A binder for this site on CsiV, a peptidoglycan-binding protein from Alteromonas, faces a mixed chemical problem. The surface spans a helix, strands and loops, and it sets positively charged lysine and arginine close to hydrophobic side chains, a tyrosine ring and an aspartate. Covering the greasy parts means pushing water away, while the charged groups need either to keep that water or to find a polar partner.

The target sequence is: MLLTFFLMAGSIGSAFAHALPGSVLVFSENEDYLSFTITFSLEDLIIVEPKFESLANVESGTSPSKKALTALRHYIEAHVALSQTSRPLPIRLINATLTEANNEHVGTYSQIELQLVSTPIKPTRTFPLSLKYDALMHEIRSHRVTVYWQNDDVDDIEPLTGVVDFGYRMVDGNPQTYEIAHP

The starting design is a helical minibinder of 67 residues: QSLFEALKEARKRYPNNPEAAIAAFIQFVDNQREKIESSDSSESEEELEELDDEFDELIDEFMEESQ

The two are predicted to dock like this:
Amino acid sequence: MLLTFFLMAGSIGSAFAHALPGSVLVFSENEDYLSFTITFSLEDLIIVEPKFESLANVESGTSPSKKALTALRHYIEAHVALSQTSRPLPIRLINATLTEANNEHVGTYSQIELQLVSTPIKPTRTFPLSLKYDALMHEIRSHRVTVYWQNDDVDDIEPLTGVVDFGYRMVDGNPQTYEIAHP
Amino acid sequence: QSLFEALKEARKRYPNNPEAAIAAFIQFVDNQREKIESSDSSESEEELEELDDEFDELIDEFMEESQ
Repeated sequence: MLLTFFLMAGSIGSAFAHALPGSVLVFSENEDYLSFTITFSLEDLIIVEPKFESLANVESGTSPSKKALTALRHYIEAHVALSQTSRPLPIRLINATLTEANNEHVGTYSQIELQLVSTPIKPTRTFPLSLKYDALMHEIRSHRVTVYWQNDDVDDIEPLTGVVDFGYRMVDGNPQTYEIAHP
Repeated sequence: QSLFEALKEARKRYPNNPEAAIAAFIQFVDNQREKIESSDSSESEEELEELDDEFDELIDEFMEESQ
């Protein structure tokens, strides 16, 4: 009902130019498959897809209902794609968990952590992978994406290795594709 | 082989690793999807929806049981 007074949000826009944090993707390589997580703001998800409003009622540290997870799966799989040597890789959202995070500029906010798996095509399980990602960005053009690679636990001085950081970019009506190099 | 049986086999292979079991299961489901898509018929769309619904249901049940 309160759509029309977002002028306050717009005029606060410079303070919220530091808006809620963008998407963070963390890739992990396993012997026979690839896993990755996507983490982003619940509030931004609801702005982009109001049908997810009920997720705000899910207790922190828990997962949404099966119906909500199915809807999330459809949304994410429509906005995230992986390929290898121009061949699409199957990806699947298998779980979601609501959490809370803190950012010094916006305070405490709700996040959703999405767990995905993919099966690279063998024997050509080699890098780079190609990522297409416009979740949230298709409506929130200032949304940014940061991609990491999960480091091995054995000698882990740094838990994550940065891979790529990008913002909204369309080329001929399609989201730009980004290469994910092996660390 | 049915989706249920394929998942059951994957769970036996990876009894303590739900992610690995799901990854193995995804490979089977992807092959089934390709078969339906290659049939080049209007009934393919309905079959793909049924496959996706069964897949989602099995994955969700499996993940709940593994919690």

Every structure and binding effect described here is computed, and none has been measured. Each candidate makes one or more changes to the baseline, meaning the best binder so far.

Can you estimate whether A to P at position 23, with R to N at position 33, improves, impairs or maintains binding? It likely impairs it severely, so the starting design stays. In the binder's second helix, A23 rests against target Y33, while R33 sits near the like charge of target R92. The candidate cannot be placed reliably on the target. Removing a repulsion ought to help, so suspicion falls on proline disrupting the helix, though the two changes are not tested apart.

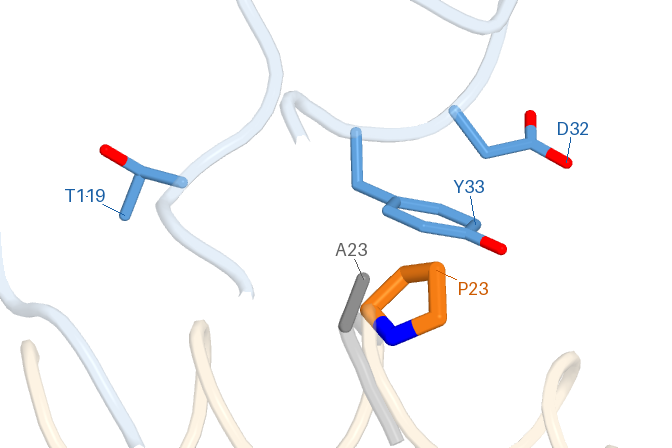
A to P at position 23 near target D32, Y33 and T119, with the old side chain gray, the new one orange and target residues blue. These views use one predicted model apiece and draw its polar contacts as dashes; the description keeps to bonds found in a majority of the models.

Is the effect of Q to K at position 27 on affinity positive, negative or null? About null, by prediction, and the baseline stands. Glutamine and lysine both lean on target T119 from the second helix, which suggests that either long side chain can supply this contact.

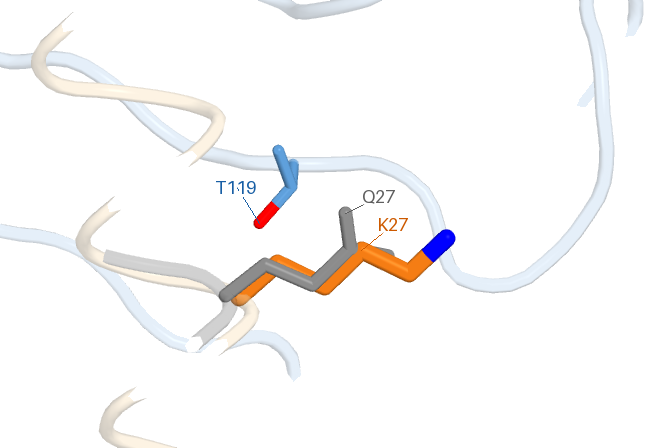
Q to K at position 27, beside target T119.

Do A to V at position 23, D to Q at position 56 and E to W at position 61 make this a weaker binder? Yes, it is predicted to be far weaker, and it is set aside. In the baseline, binder A23 meets target Y33, while on the third helix D56 forms a salt bridge with target R73 and E61 grazes target K66. No trustworthy complex emerges after the changes. Crowding at 23 and the lost charge at 56 are both plausible causes.

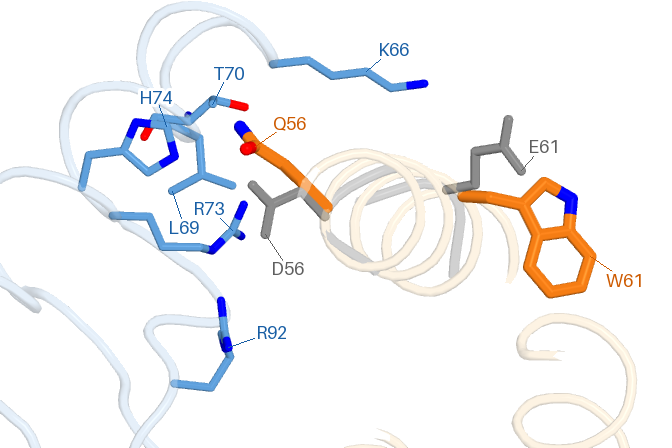
D to Q at position 56 and E to W at position 61, overlaid on the baseline pose near target K66, T70, R73 and R92.

Would dropping D to W at position 60, with S to A at position 66, mean missing a better binder? Yes, it is expected to bind better, and both changes carry forward. Binder D60 touches target K66 and pairs with R73. Tryptophan gives up that salt bridge but spreads across target K66, L69, L93 and I94 and hydrogen bonds to T70, although binder E64 loses its packing against K66. Binder position 66 has no lasting contact either way, so the broad indole ring is the likelier source of the gain.

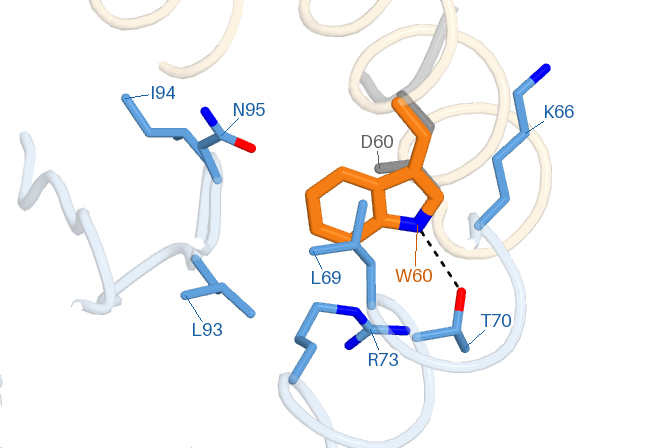
D to W at position 60, among target K66, L69, T70, R73, L93 and I94.

Would you expect E to P at position 19, A to V at position 24 and F to M at position 55 to improve, impair or maintain binding? They likely improve it, and all three join the baseline. Binder E19 hydrogen bonds to target Y33 and touches Y33 and V117, whereas P19 lies against Y33 and I94. This proline is near the start of its helix, where the ring is usually well tolerated. Binder V24 gains a glancing contact with target T119, and M55 keeps phenylalanine's contact with target R92.

The binder also shifts, bringing its R13 and Y14 to target D32 and its R33 away from target R92, while its W60 loses the hydrogen bond to target T70. With so much moving, no single change can take the credit.

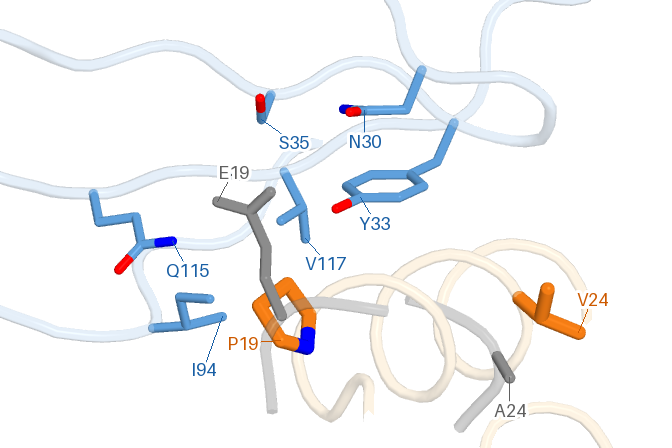
E to P at position 19 and A to V at position 24, with target Y33, I94, Q115 and V117.

Is the effect of A to I at position 20, with D to N at position 56, positive, negative or null? Strongly negative in the prediction, so neither is kept. Binder A20 sits against target Y33, and D56 now bridges target R73 and R92. The candidate has no dependable binding arrangement. Isoleucine may be too bulky beside the tyrosine, and asparagine keeps aspartate's shape without the charge that attracts arginine.

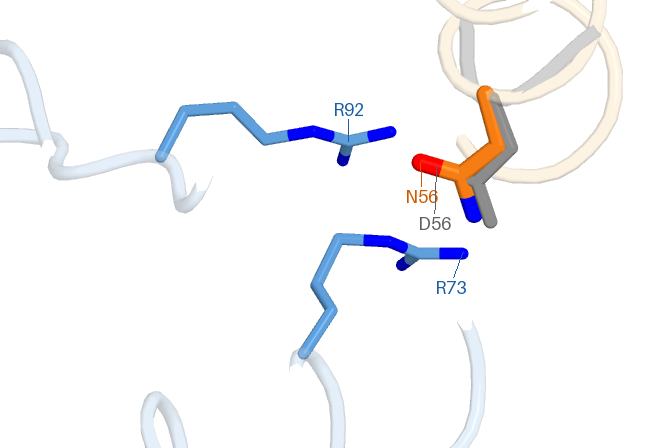
D to N at position 56, overlaid on the baseline pose with target R73 and R92.

Does I to F at position 59 weaken the binder? Yes, its modelled binding is weaker, and the baseline holds. On the third helix, I59 touches target R92, and phenylalanine reaches I94 as well. Binder W60 regains its hydrogen bond to target T70, but binder R13 and A23 lose their contacts with target D32 and V117, respectively. The larger ring may gain local contact at the expense of the overall fit.

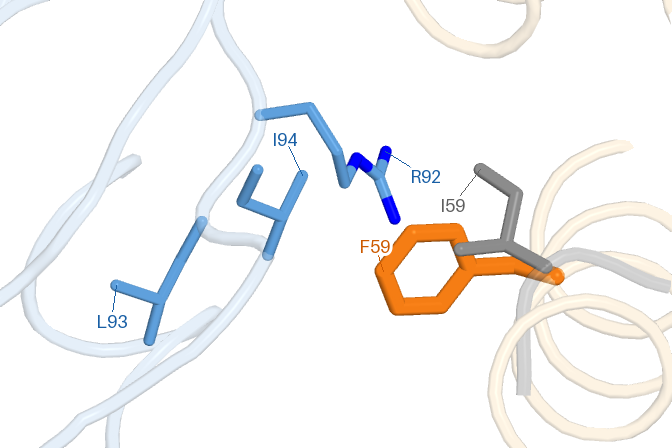
I to F at position 59, beside target R92, L93 and I94.

Would passing over A to E at position 20, with M to W at position 55, mean missing a better binder? No, predicted binding declines sharply, so the pair is dropped. Binder A20 lies against target Y33 and binder M55 against target R92, but the candidate finds no credible fit. Both replacements are larger, and either could crowd the interface.

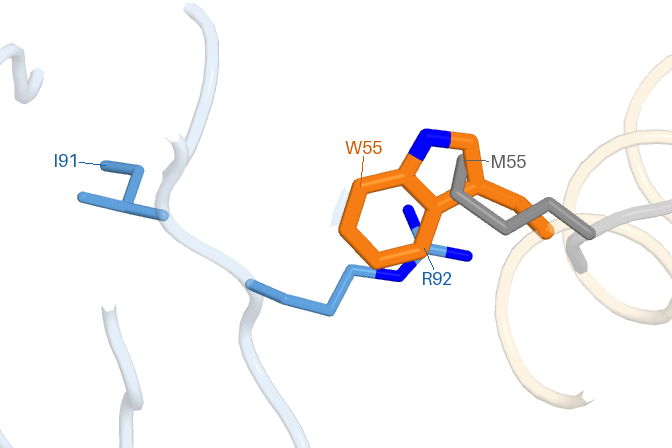
M to W at position 55, beside target I91 and R92.

What is your estimate for K to E at position 8, with W to Y at position 60: is binding improved, impaired or maintained? Likely impaired, leaving the baseline as it is. Position 8, in the first helix, makes no stable contact with either side chain. Binder W60 covers target K66 and L69, while tyrosine keeps only K66. Contacts elsewhere are both gained and lost, but the smaller ring's shorter reach seems the simplest explanation.

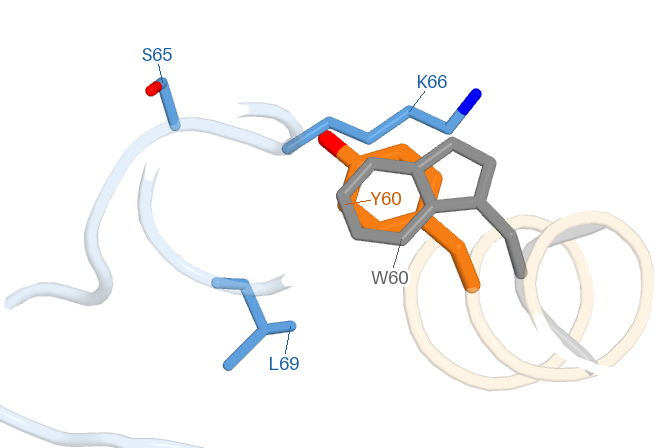
W to Y at position 60, with target S65, K66 and L69.

Is the effect of I to W at position 22 on affinity positive, negative or null? The computed effect is strongly negative, and isoleucine stays. From the second helix, I22 presses against target I94, and with tryptophan there is no convincing docked structure. The probable reason is too little room for an indole against the target's strand.

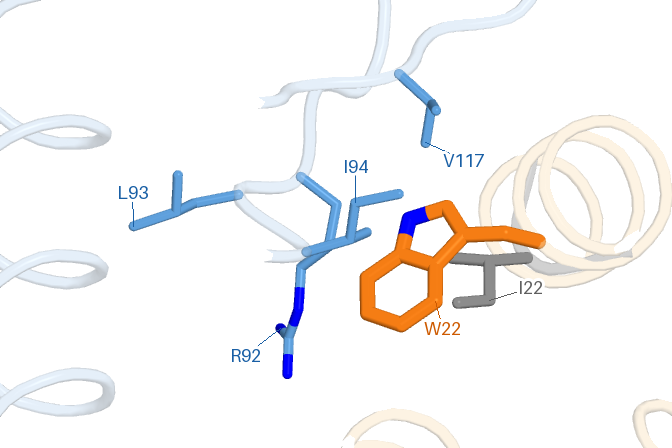
I to W at position 22, overlaid on the baseline pose with target R92, L93, I94 and V117.

Do I to G at position 22 and D to F at position 56 make the binder weaker? Yes, far weaker by prediction, and neither is retained. Binder I22 covers target I94 and binder D56 pairs with target R73 and R92, whereas the candidate's placement is too uncertain to read. Glycine offers no side chain and tends to loosen helices, and phenylalanine cannot form salt bridges, so either could be responsible.

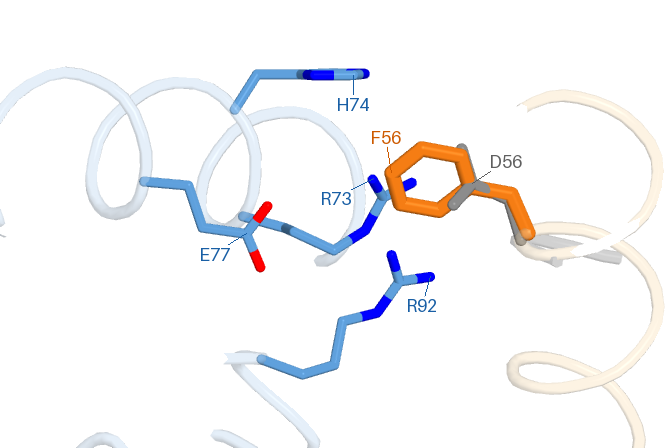
D to F at position 56, overlaid on the baseline pose with target R73, H74, E77 and R92.

Would skipping I to V at position 22 and I to V at position 59 mean missing a better binder? Yes, modelled binding is better, and this becomes the baseline. Binder V22 keeps target I94 and adds R92 and V117, while V59 still meets R92. Binder D52 gains a salt bridge to target R73, and binder D56 and W60 gain hydrogen bonds to target T70, though some contacts go, including binder R13's bridge to target D32. The smaller side chains may let the helices settle closer.

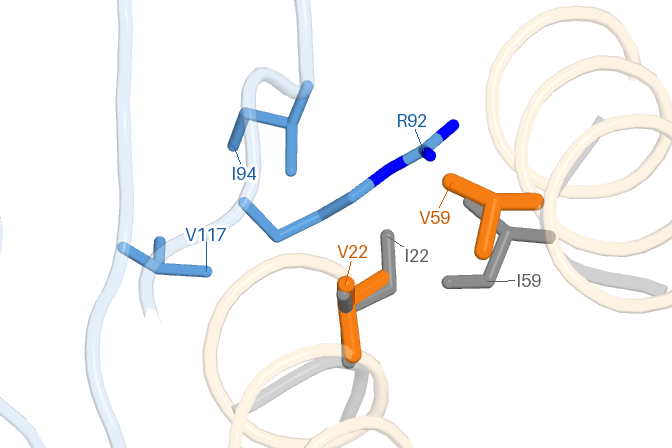
I to V at positions 22 and 59, with target R92, I94 and V117.

Do you expect V to I at position 24, D to N at position 30 and E to M at position 64 to improve, impair or maintain binding? They likely impair it greatly and are discarded. Binder I24 meets target P120 more fully than valine does, and N30, like aspartate, touches target P90. Binder M64 trades a salt bridge with target K66 for faint contacts. Although binder E57 and E61 take up that lysine, binder V22, V59 and W60 all lose their packing on target R92, which may explain the decline.

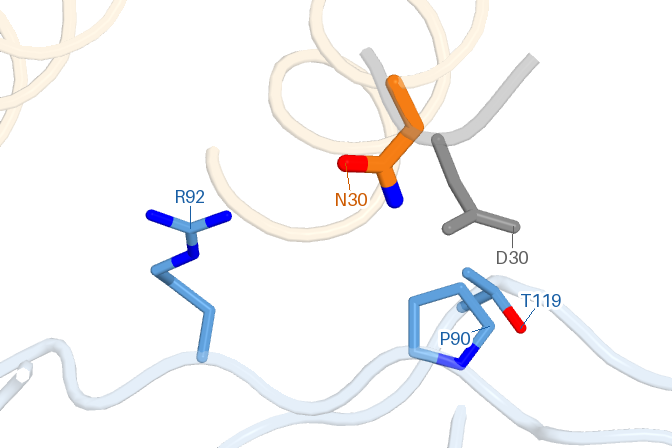
D to N at position 30, with target P90, R92 and T119.

Is the effect of D to I at position 30 positive, negative or null? Positive for predicted affinity, and the change is kept. Both side chains touch target P90 from the second helix, but isoleucine plausibly suits that nonpolar ring better. The gain comes even though binder Y14 and V22 lose some packing.

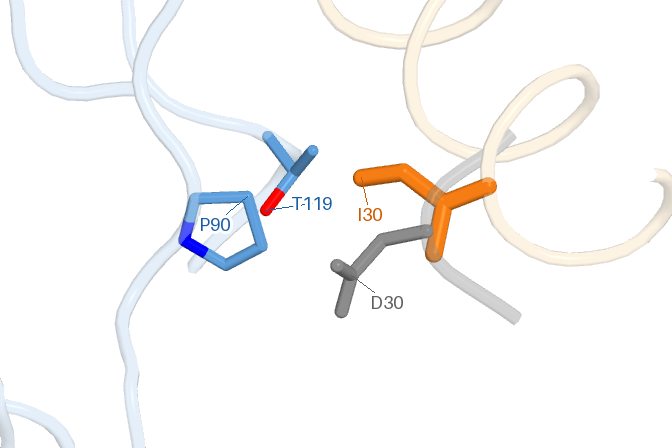
D to I at position 30, beside target P90 and T119.

Do V to S at position 24 and D to E at position 56 weaken the binder? Yes, it is expected to be weaker, so the baseline remains. Position 24 only brushes target P120 either way. Binder E56 keeps aspartate's links to target T70 and R73 but loses the salt bridge to R92, and binder W60 slips off R92 too. The longer acid may fit poorly between the arginines, though it is not tested alone.

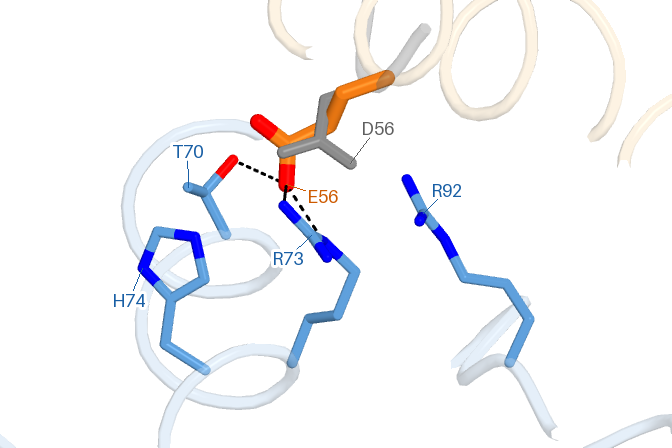
D to E at position 56, with target T70, R73, H74 and R92.

The best design overall is the candidate that introduces I30, and it is predicted to bind far better than the start. It carries P19, V22, V24, I30, M55, V59, W60 and A66: QSLFEALKEARKRYPNNPPAAVAVFIQFVINQREKIESSDSSESEEELEELDDEMDELVWEFMEEAQ

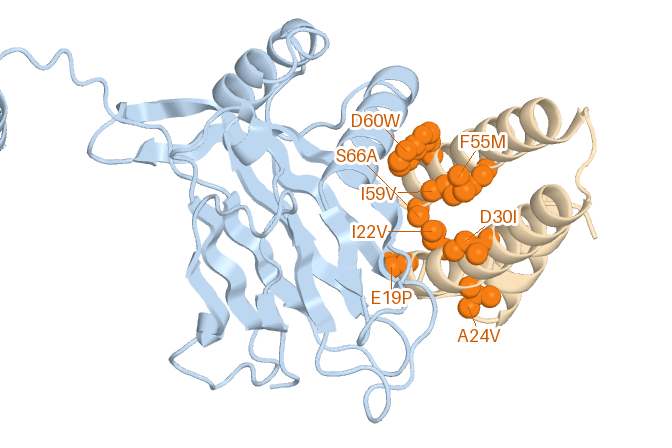
The final complex, with the target pale blue, the binder pale orange and side chains that differ from the start as orange spheres.

The predictions favor compact nonpolar side chains along the binder's second helix: P19, A20 and A23 against target Y33, V22 on target I94, I26 on target R92 and T119, and I30 on target P90. On the third helix they favor a small V59 against target R92 and a broad W60 spanning the target's helix and strand. Acids complete the interface, with binder D56 between target R73 and R92, D52 at target R73, and E57 and E64 at target K66.

They argue against large rings at binder positions 22 and 59. Less certainly, since these changes come in combination, they also argue against enlarging A20 or A23, shrinking W60, or replacing D56, even with another acid.